A glutamate stands out on the loop that joins two helices of this target, a PRD domain-containing protein from Lachnospiraceae. Its neighbours on the loop are mostly polar, while the helices alongside offer a largely hydrophobic surface. The binder is an antibody Fv.

The target sequence: MKNLFRMRDFLTHLKFFAARVFDHMEYKDTMQEIYKVMVEQNENAFSGVKKIAEYIKKQYNYKLTIDEQLYLLIHIKRILDEQTK

The starting VH and VL: VH: QVHLVQSGSELKKPGASVKVSCKASGYNFISFFMKWVRQAPGQGLEWMGWILTISGRSAYAQGFTGRFVFSLDTSVDTAFLEISSLKTEDTGIYYCATHVILLPSPSGPEPTSKTVWGRGTLVTVSS VL: QSVLTQPPSASGTPGQSVNISCSGSSSNIGSDNVYWYQQLPGTAPKLLIYRNNNRPSGVPDRFSGSKSDTSASLAISGLRSEDEADYYCATQDDSLRTWLFGGGTKLTVL

Computed backbone of the complex, before any changes:
Amino acid sequence: MKNLFRMRDFLTHLKFFAARVFDHMEYKDTMQEIYKVMVEQNENAFSGVKKIAEYIKKQYNYKLTIDEQLYLLIHIKRILDEQTK
Amino acid sequence: QVHLVQSGSELKKPGASVKVSCKASGYNFISFFMKWVRQAPGQGLEWMGWILTISGRSAYAQGFTGRFVFSLDTSVDTAFLEISSLKTEDTGIYYCATHVILLPSPSGPEPTSKTVWGRGTLVTVSS
Amino acid sequence: QSVLTQPPSASGTPGQSVNISCSGSSSNIGSDNVYWYQQLPGTAPKLLIYRNNNRPSGVPDRFSGSKSDTSASLAISGLRSEDEADYYCATQDDSLRTWLFGGGTKLTVL
């Protein structure tokens, strides 16, 4: 039996929470600027985001949106920051 | 819980300067920008613009591109509005507001967001 | 002379419903999401409705938003005395490239 629900749950979860976190943003142009600065300031965390984005693109033929990548970046950054304590 | 704590009321003469502070107080949150809104006595809300907390870049609404300056002190999580060459028509309440992302603990709920407003700073410009 | 036009006042009695309109143009309401803010007397504004018709956590479902073409509406059902406040619509204008607030509506609950 394929556990297809478990393998796609990550992408569904990512889409849902990225939307929830950024849904109240009032300015559509601000997300691009935030993304750019966050990527520049968090190279280690962004390398993790790139690997996940490449995997999702290959496995599901889906290009992560800026919101989805930014949500991942925040999450990975927090994990990395906790490890340096 | 995240709060925006604004500095106290200011009484100024025309031609002076004022600097209003807005400190983000709380933990386990991210905020990417601070917006500023003016409300003249008995009037509605007036958009002034915003500053990105992560870069310091500002955008000002029309009418606020001259004597109004947004700035940050990230060492104390504080945003500032400075108004130079004060005029009597600058009298009003100045609010800061932001959108915060609440970061849960590893065992807590998923990240969420909310809009947070400061209580306002009254600036009175009178001879 | 707000670009977003609201009636300056509205009134109702406890238990009634009221609608507060917000009229704009194709460059703002017609192209962008509408937000509503509640300002209780002597307090800061609070987000009431986001992206036309969504309620933040903690906002009762008797508050609802809608938009059609270049107009938006805030509906308040089952009016209560604590709903007495100023209400502002807000949105982005793509032509002016700025955020806009409506002129505000003072709601009185009799």

All structures and changes in binding described here are computed predictions, and none has been checked by measurement. Numbering runs sequentially along each chain, with no antibody scheme. Binder residues are marked VH or VL, and unmarked residues belong to the target.

At the start, that glutamate, Glu26, forms a salt bridge with VH Lys35 and lies against VL Tyr35 and VL Trp99. VH CDR1 and CDR2 cover the helix bearing Ile34, Val37 and Met38, and the long VH CDR3 reaches from Val21 across to Arg78. This design is the current lead until a mutant displaces it.

VH Phe32Glu + VL Trp99Arg is predicted to leave the antibody less able to bind. In the lead, VH Phe32 sits among Met25, Ile34 and Met38, and VL Trp99 rests on Glu26. The mutant cannot be placed reliably. Burying a carboxylate among hydrophobic side chains is a plausible cost, though the arginine may contribute too.

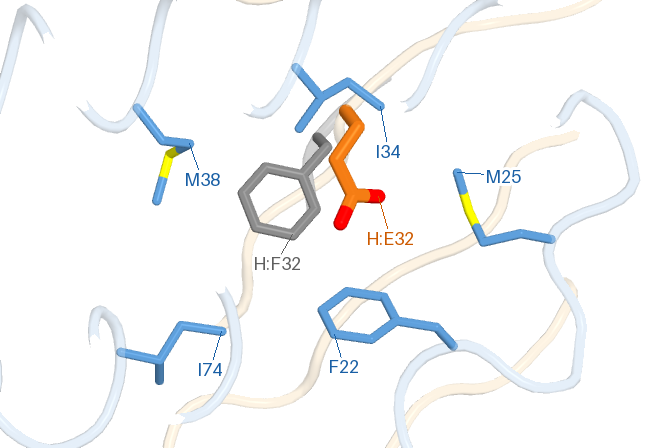
VH Phe32Glu beside Met25, Ile34 and Met38, with the old side chain gray, the new one orange and target residues blue. Dashes in these pictures mark polar contacts in a single prediction; the discussion ignores those that don't recur across predictions.

VH Ile101Leu + VH Leu103Pro + VL Asp32Trp performs worse than the current lead in the modelling. VH Ile101 originally fits against Val21 and Phe22, VH Leu103 against Ile74 and Arg78, and VL Asp32 pairs with Lys28. No dependable pose emerges. Proline could distort VH CDR3, but its effect cannot be separated from the others.

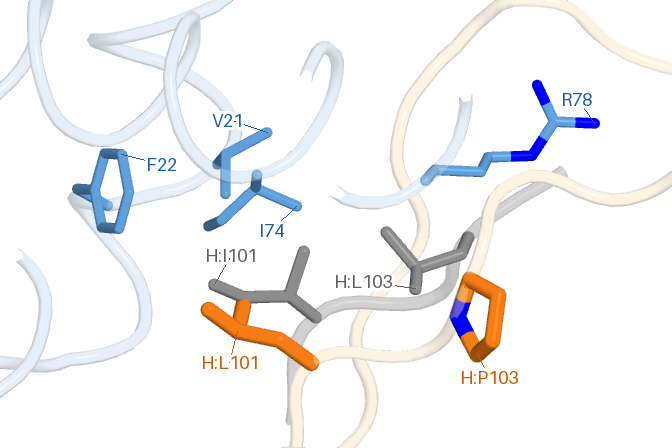
VH Ile101Leu and VH Leu103Pro with Val21, Phe22, Ile74 and Arg78.

Against the current lead, VH His99Arg + VL Gln92Leu likely wins on predicted binding. The histidine hydrogen-bonds to the Val21 backbone and touches His24 and Met25. The arginine instead bonds to the Arg20 backbone and forms salt bridges with Asp23 and Glu26. VL Leu92 stays against Lys28, as the glutamine did, while VH Pro111 leaves His75. A positive charge meeting an acidic loop is the natural explanation, although neither substitution is tested alone. Both carry forward.

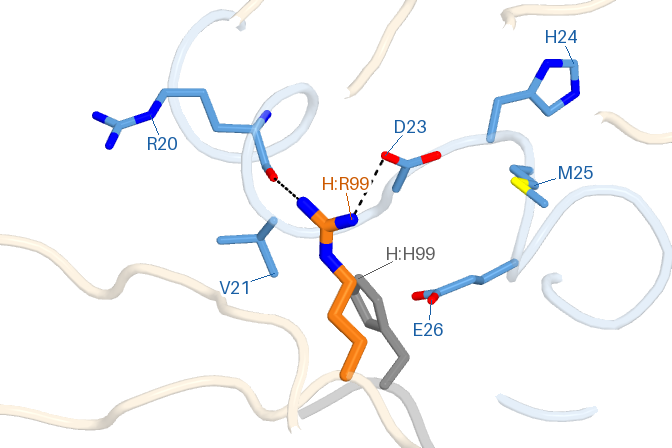
VH His99Arg among Arg20, Asp23, His24 and Glu26.

VH Ile54Gly + VL Trp99Phe is expected to weaken binding. VH Ile54 covers Ile34 and Val37, whereas glycine only grazes Val37 and Gln41. VL Phe99 still lies on Glu26, so the lost hydrophobic cover on the helix seems the likelier cause.

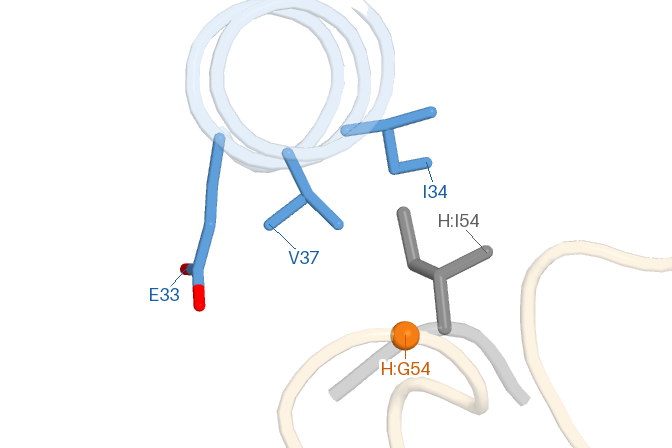
VH Ile54Gly facing Glu33, Ile34 and Val37.

VH Phe32Ile + VH Ile54Arg is computed to perform far worse than the current lead. In that lead, the VH Phe32 ring touches Tyr27, Ile34, Met38 and Ile74, and VH Ile54 meets Ile34 and Val37. The mutant has no trustworthy pose. Isoleucine probably lacks the ring's reach, and arginine brings charge to a nonpolar patch.

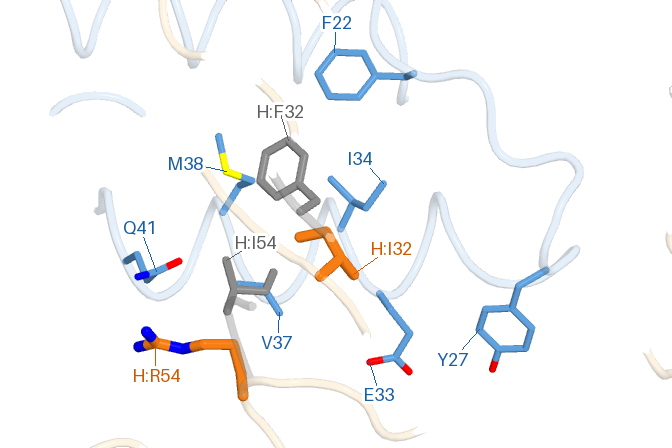
VH Phe32Ile and VH Ile54Arg near Tyr27, Ile34, Val37 and Met38.

VH Ile54Tyr + VH Arg99Tyr likely loses on predicted binding, and by a wide margin. Its placement is uncertain, but tyrosine cannot reproduce the salt bridges from VH Arg99 to Asp23 and Glu26. A ring at VH 54 may also be too bulky to sit over Ile34 and Val37.

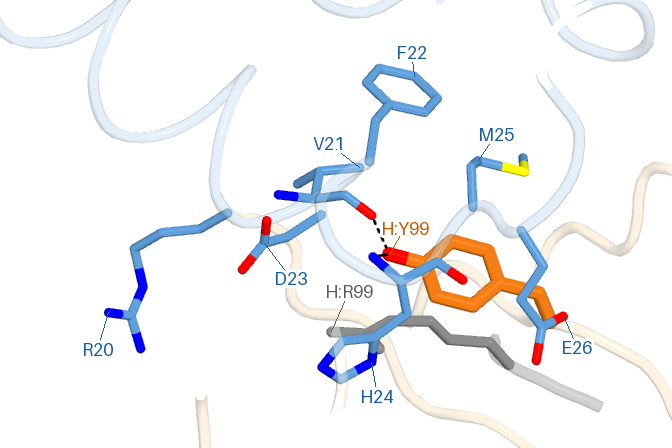
VH Arg99Tyr alongside Arg20, Asp23 and Glu26.

VH Phe32Gly + VH Phe33Arg + VH Ser55Glu is predicted to leave the antibody much less able to bind. Both phenylalanines lie against Tyr27 and Ile34 in the lead, and VH Ser55 hydrogen-bonds to Glu33. No convincing complex forms in the model. Stripping out both rings while setting an acid beside Glu33 would plausibly spoil both packing and charge pairing.

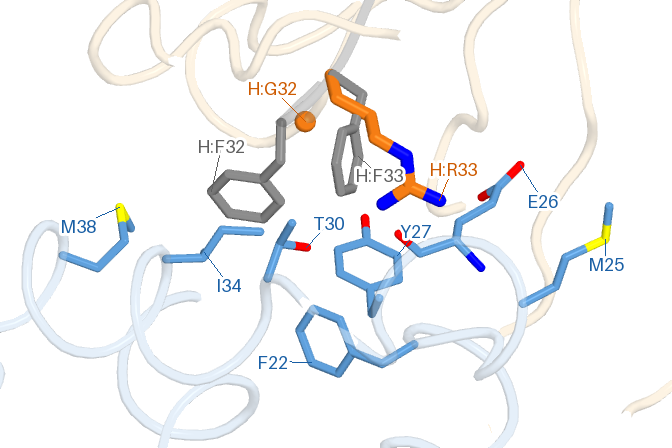
VH Phe33Arg and VH Phe32Gly, laid onto the earlier design's pose, with Tyr27, Thr30, Ile34 and Met38.

VH Ile54Leu + VH Leu103Pro is modelled as performing far worse than the current lead. There, VH Ile54 rests on Ile34 and Val37, while VH Leu103 only brushes Ile74 and Arg78. The mutant's position is unresolved. With so little contact to lose at VH 103, any harm from proline probably comes through the loop's backbone, and leucine's different branching may also fit the helix less well.

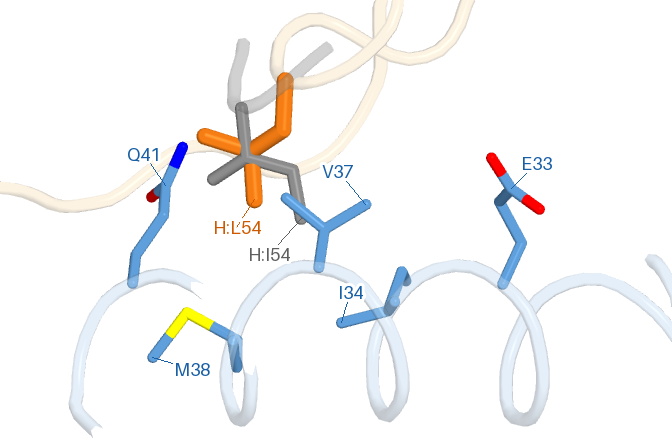
VH Ile54Leu next to Ile34, Val37 and Met38.

Against the current lead, VH Lys35Gly + VL Ala90Thr likely loses on computed binding. Glycine gives up the salt bridge to Glu26, and VH Phe33 also comes away from Thr30 and Ile34. Neither residue at VL 90 touches the target consistently. This suggests that the lysine helps to hold the target's loop, though an indirect effect of the threonine remains possible.

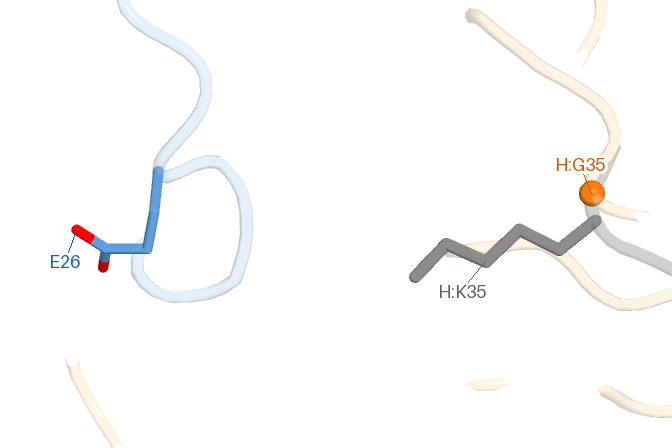
VH Lys35Gly opposite Glu26.

VH Ile54Met + VH Ile101Tyr is predicted to leave the antibody far less able to bind. VH Ile54 sits on Ile34 and Val37, and VH Ile101 on Val21 and Phe22. The new contacts cannot be read with confidence, but both replacements are longer and may overfill spaces that suit compact side chains.

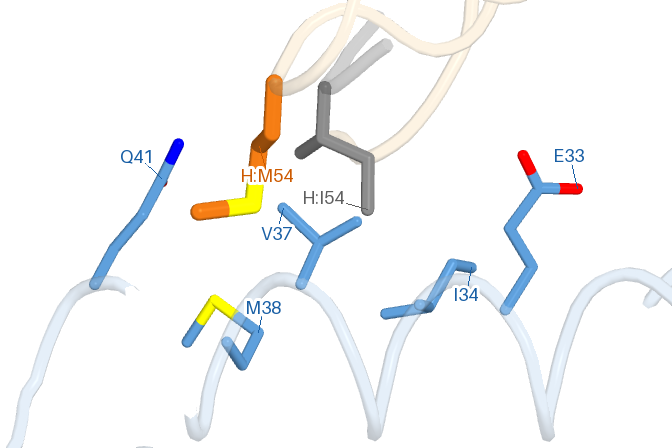
VH Ile54Met beside Ile34, Val37 and Met38.

VH Arg57Thr + VL Asp94Met is expected to perform much worse than the current lead. The lead has salt bridges from VH Arg57 to Glu33 and from VL Asp94 to Lys28, and neutral side chains can keep neither. The mutant finds no settled pose, perhaps because these charge pairs help to orient the Fv.

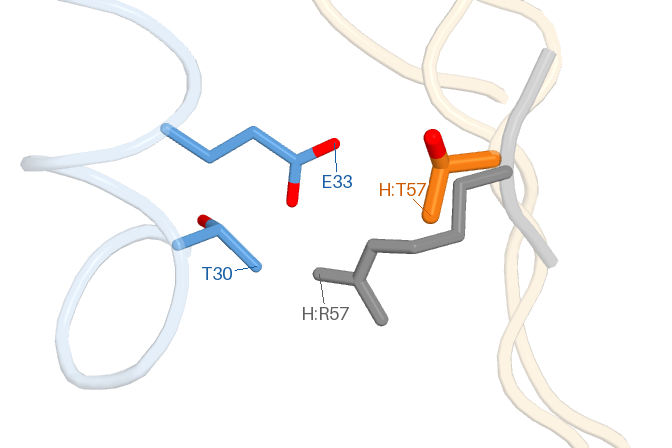
VH Arg57Thr, laid onto the earlier design's pose, with Thr30 and Glu33.

VH Phe32Val + VH Ser105Asp + VL Tyr35Met likely loses heavily on predicted binding. In the lead, VH Phe32 spans Tyr27, Ile34, Met38 and Ile74, VH Ser105 just reaches Arg78, and VL Tyr35 hydrogen-bonds to Asp23. The model cannot say where the mutant sits. Valine is probably too short to replace the ring, and methionine has no hydroxyl to offer Asp23.

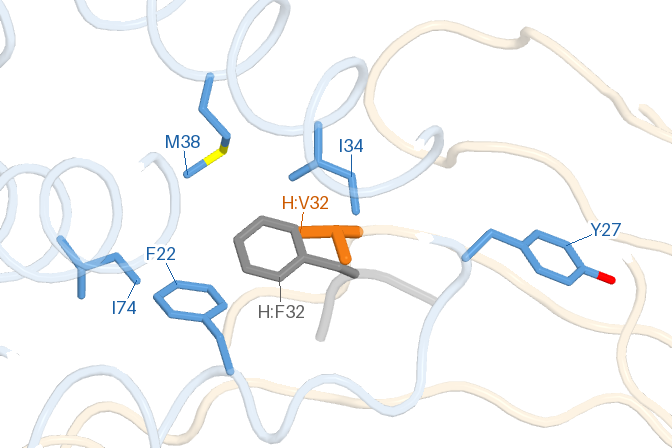
VH Phe32Val among Tyr27, Ile34, Met38 and Ile74.

VH Phe32Met + VL Tyr35His is expected to leave the antibody less able to bind. Methionine keeps Ile34 and finds Phe22, but gives up Tyr27, Met38 and Ile74, and histidine loses the tyrosine's hydrogen bond to Asp23. Nearby, VH Phe33 lifts off Tyr27, Thr30 and Ile34. New contacts from VH Ile54 to Met38 and Gln41, and from VL Leu92 to Tyr27, apparently do not make up the difference.

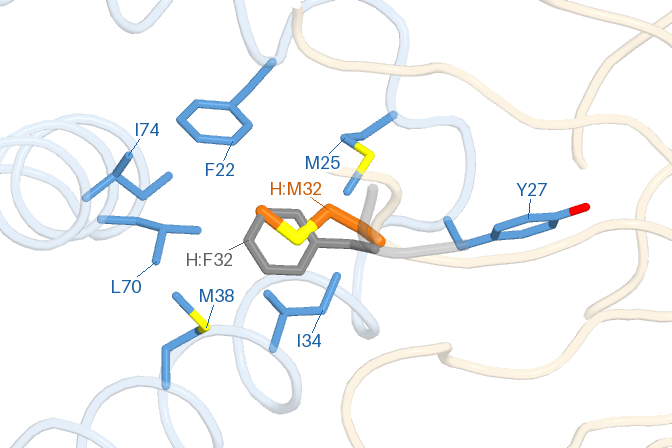
VH Phe32Met with Phe22, Tyr27, Ile34, Met38 and Ile74.

VH Phe33Asn + VH Ile101His + VH Ser113Tyr performs far worse than the current lead in the calculation. Beforehand, VH Phe33 covers Tyr27, Thr30 and Ile34, VH Ile101 meets Val21 and Phe22, and VH Ser113 lies on Val21 and bonds to the Arg20 backbone. No reliable arrangement follows. Two hydrophobic side chains turn polar and a small one turns bulky, and any of the three could be responsible.

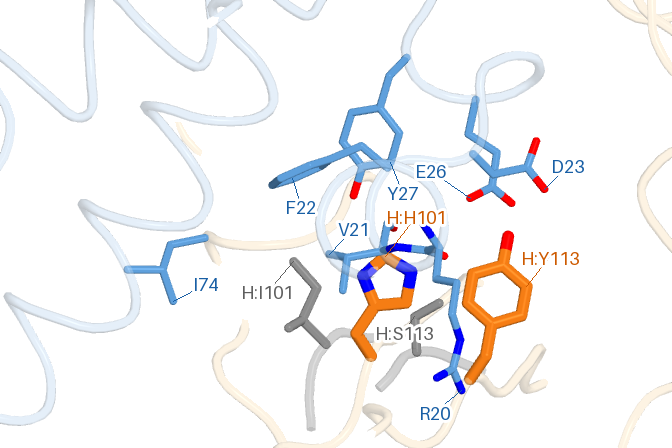
VH Ile101His and VH Ser113Tyr, laid onto the earlier design's pose, near Arg20, Val21 and Phe22.

Against the current lead, VH Ile54Val + VL Trp99Gln likely wins on modelled binding. Valine covers Ile34 and Val37 just as isoleucine does, VL 99 moves from Glu26 to Met25, and VH Pro111 regains His75. Valine shares isoleucine's branch at the beta carbon, which may be why it fits, but the contacts do not clearly explain the gain. Both substitutions carry forward.

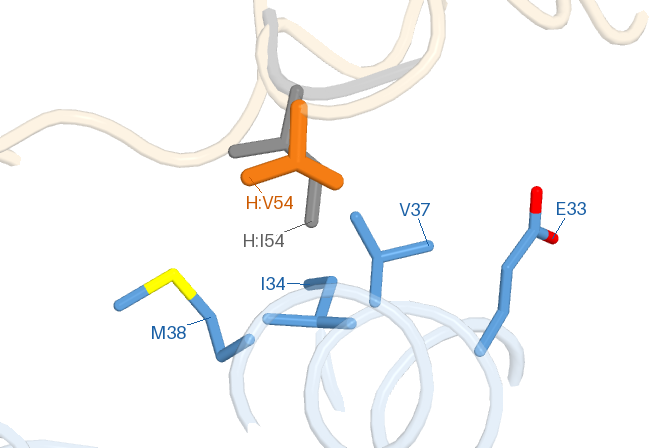
VH Ile54Val facing Ile34, Val37 and Met38.

VH Pro111Ile + VL Asp32Trp + VL Gln99Trp is predicted to leave the antibody better able to bind. Isoleucine keeps the proline's contacts with Tyr71 and His75 and adds Val21 and Ile74. VL Trp32 trades the Lys28 salt bridge for packing against His24 and Tyr27, and the restored VL Trp99 hydrogen-bonds to Glu26 where the glutamine touched Met25. Around them, VH Trp50 gains a hydrogen bond to Glu26 as VH Lys35 stops packing against it, and VH Phe32 and VH Phe33 exchange Tyr27 for Leu70 and Met25 respectively.

Broader hydrophobic contact is a reasonable explanation, though no single substitution can take the credit. VL Asp32Trp also appears in an earlier, losing mutant, which hints that the VH CDR3 changes were the trouble there. All three substitutions carry forward.

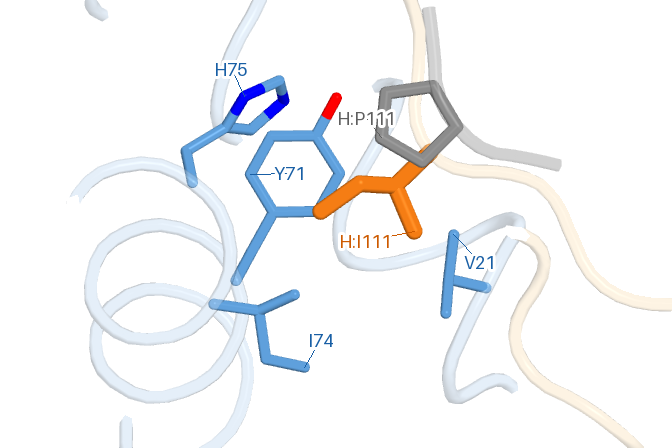
VH Pro111Ile with Val21, Tyr71, Ile74 and His75.

VH Arg99Thr + VL Leu92Phe is computed to perform far worse than the current lead. VH Arg99 now holds Asp23 by both backbone and side chain and lies along Met25, while VL Leu92 sits against Glu26 and Tyr27. The mutant cannot be positioned with any certainty. As with tyrosine at VH 99, the lost charge is the obvious suspect, although phenylalanine may also crowd the target's loop.

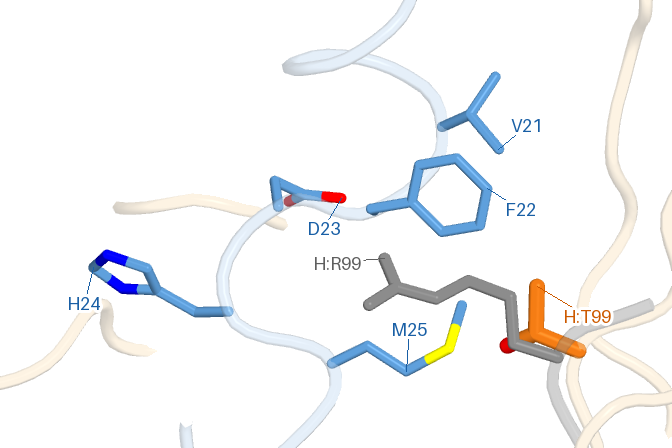
VH Arg99Thr, laid onto the earlier design's pose, beside Asp23, His24 and Met25.

VH Arg57Lys + VL Arg97Asn + VL Trp99Tyr likely loses on predicted binding by a large margin. Lysine keeps the charge but not the arginine's hold on Glu33. VL Arg97 lies on Tyr27 and pairs with Asp29, whereas asparagine only skims Lys28, and VL Tyr99 touches Glu26 without the tryptophan's hydrogen bond. Packing shifts elsewhere too, and VH Asn28 loses its hydrogen bond to Arg78. The missing salt bridges and hydrogen bonds together probably account for the drop.

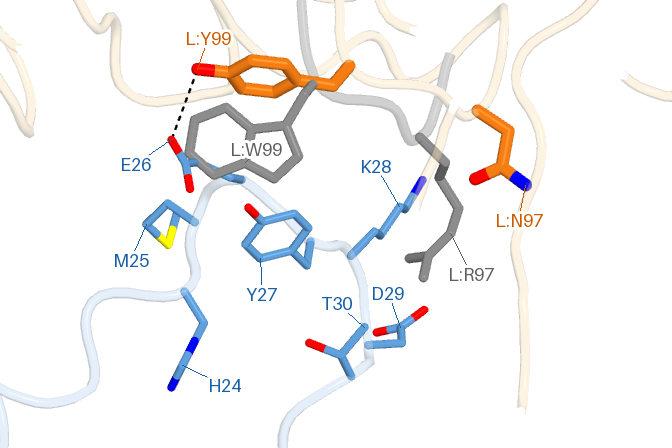
VL Trp99Tyr and VL Arg97Asn with Glu26, Tyr27, Lys28 and Asp29.

The best design overall is VH Ile54Val + VH His99Arg + VH Pro111Ile + VL Asp32Trp + VL Gln92Leu, with VL 99 back to its original tryptophan. It is predicted to bind far better than the start, and its interface is modelled with moderate confidence.

The final VH and VL: VH: QVHLVQSGSELKKPGASVKVSCKASGYNFISFFMKWVRQAPGQGLEWMGWILTVSGRSAYAQGFTGRFVFSLDTSVDTAFLEISSLKTEDTGIYYCATRVILLPSPSGPEITSKTVWGRGTLVTVSS VL: QSVLTQPPSASGTPGQSVNISCSGSSSNIGSWNVYWYQQLPGTAPKLLIYRNNNRPSGVPDRFSGSKSDTSASLAISGLRSEDEADYYCATLDDSLRTWLFGGGTKLTVL

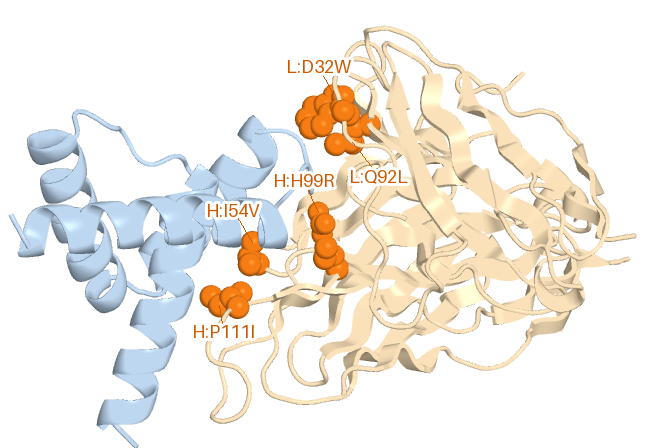
The whole final complex, with the target pale blue, the binder pale orange and the side chains that differ from the start as orange spheres.

The predictions favor a binder that meets this target's acids with positive charge and hydrogen-bond donors. That means arginine at VH 99 and tyrosine at VL 35 for Asp23, arginine at VH 57 for Glu33, arginine at VL 97 for Asp29, and tryptophans at VH 50 and VL 99 for Glu26, although glutamine is also tolerated at VL 99. Tryptophan at VL 32 and leucine at VL 92 cover the loop around Tyr27. On the helices, the predictions favor phenylalanines at VH 32 and VH 33 over Ile34, and compact, beta-branched hydrophobic side chains at VH 54, VH 101 and VH 111.

Because every mutant combines substitutions, each of these preferences is an inference. With that caution, the predictions argue against shrinking or charging the VH CDR1 rings, putting glycine or anything longer or differently branched at VH 54, introducing proline at VH 103, or replacing VH Lys35 and the arginines that pair with the target's acids.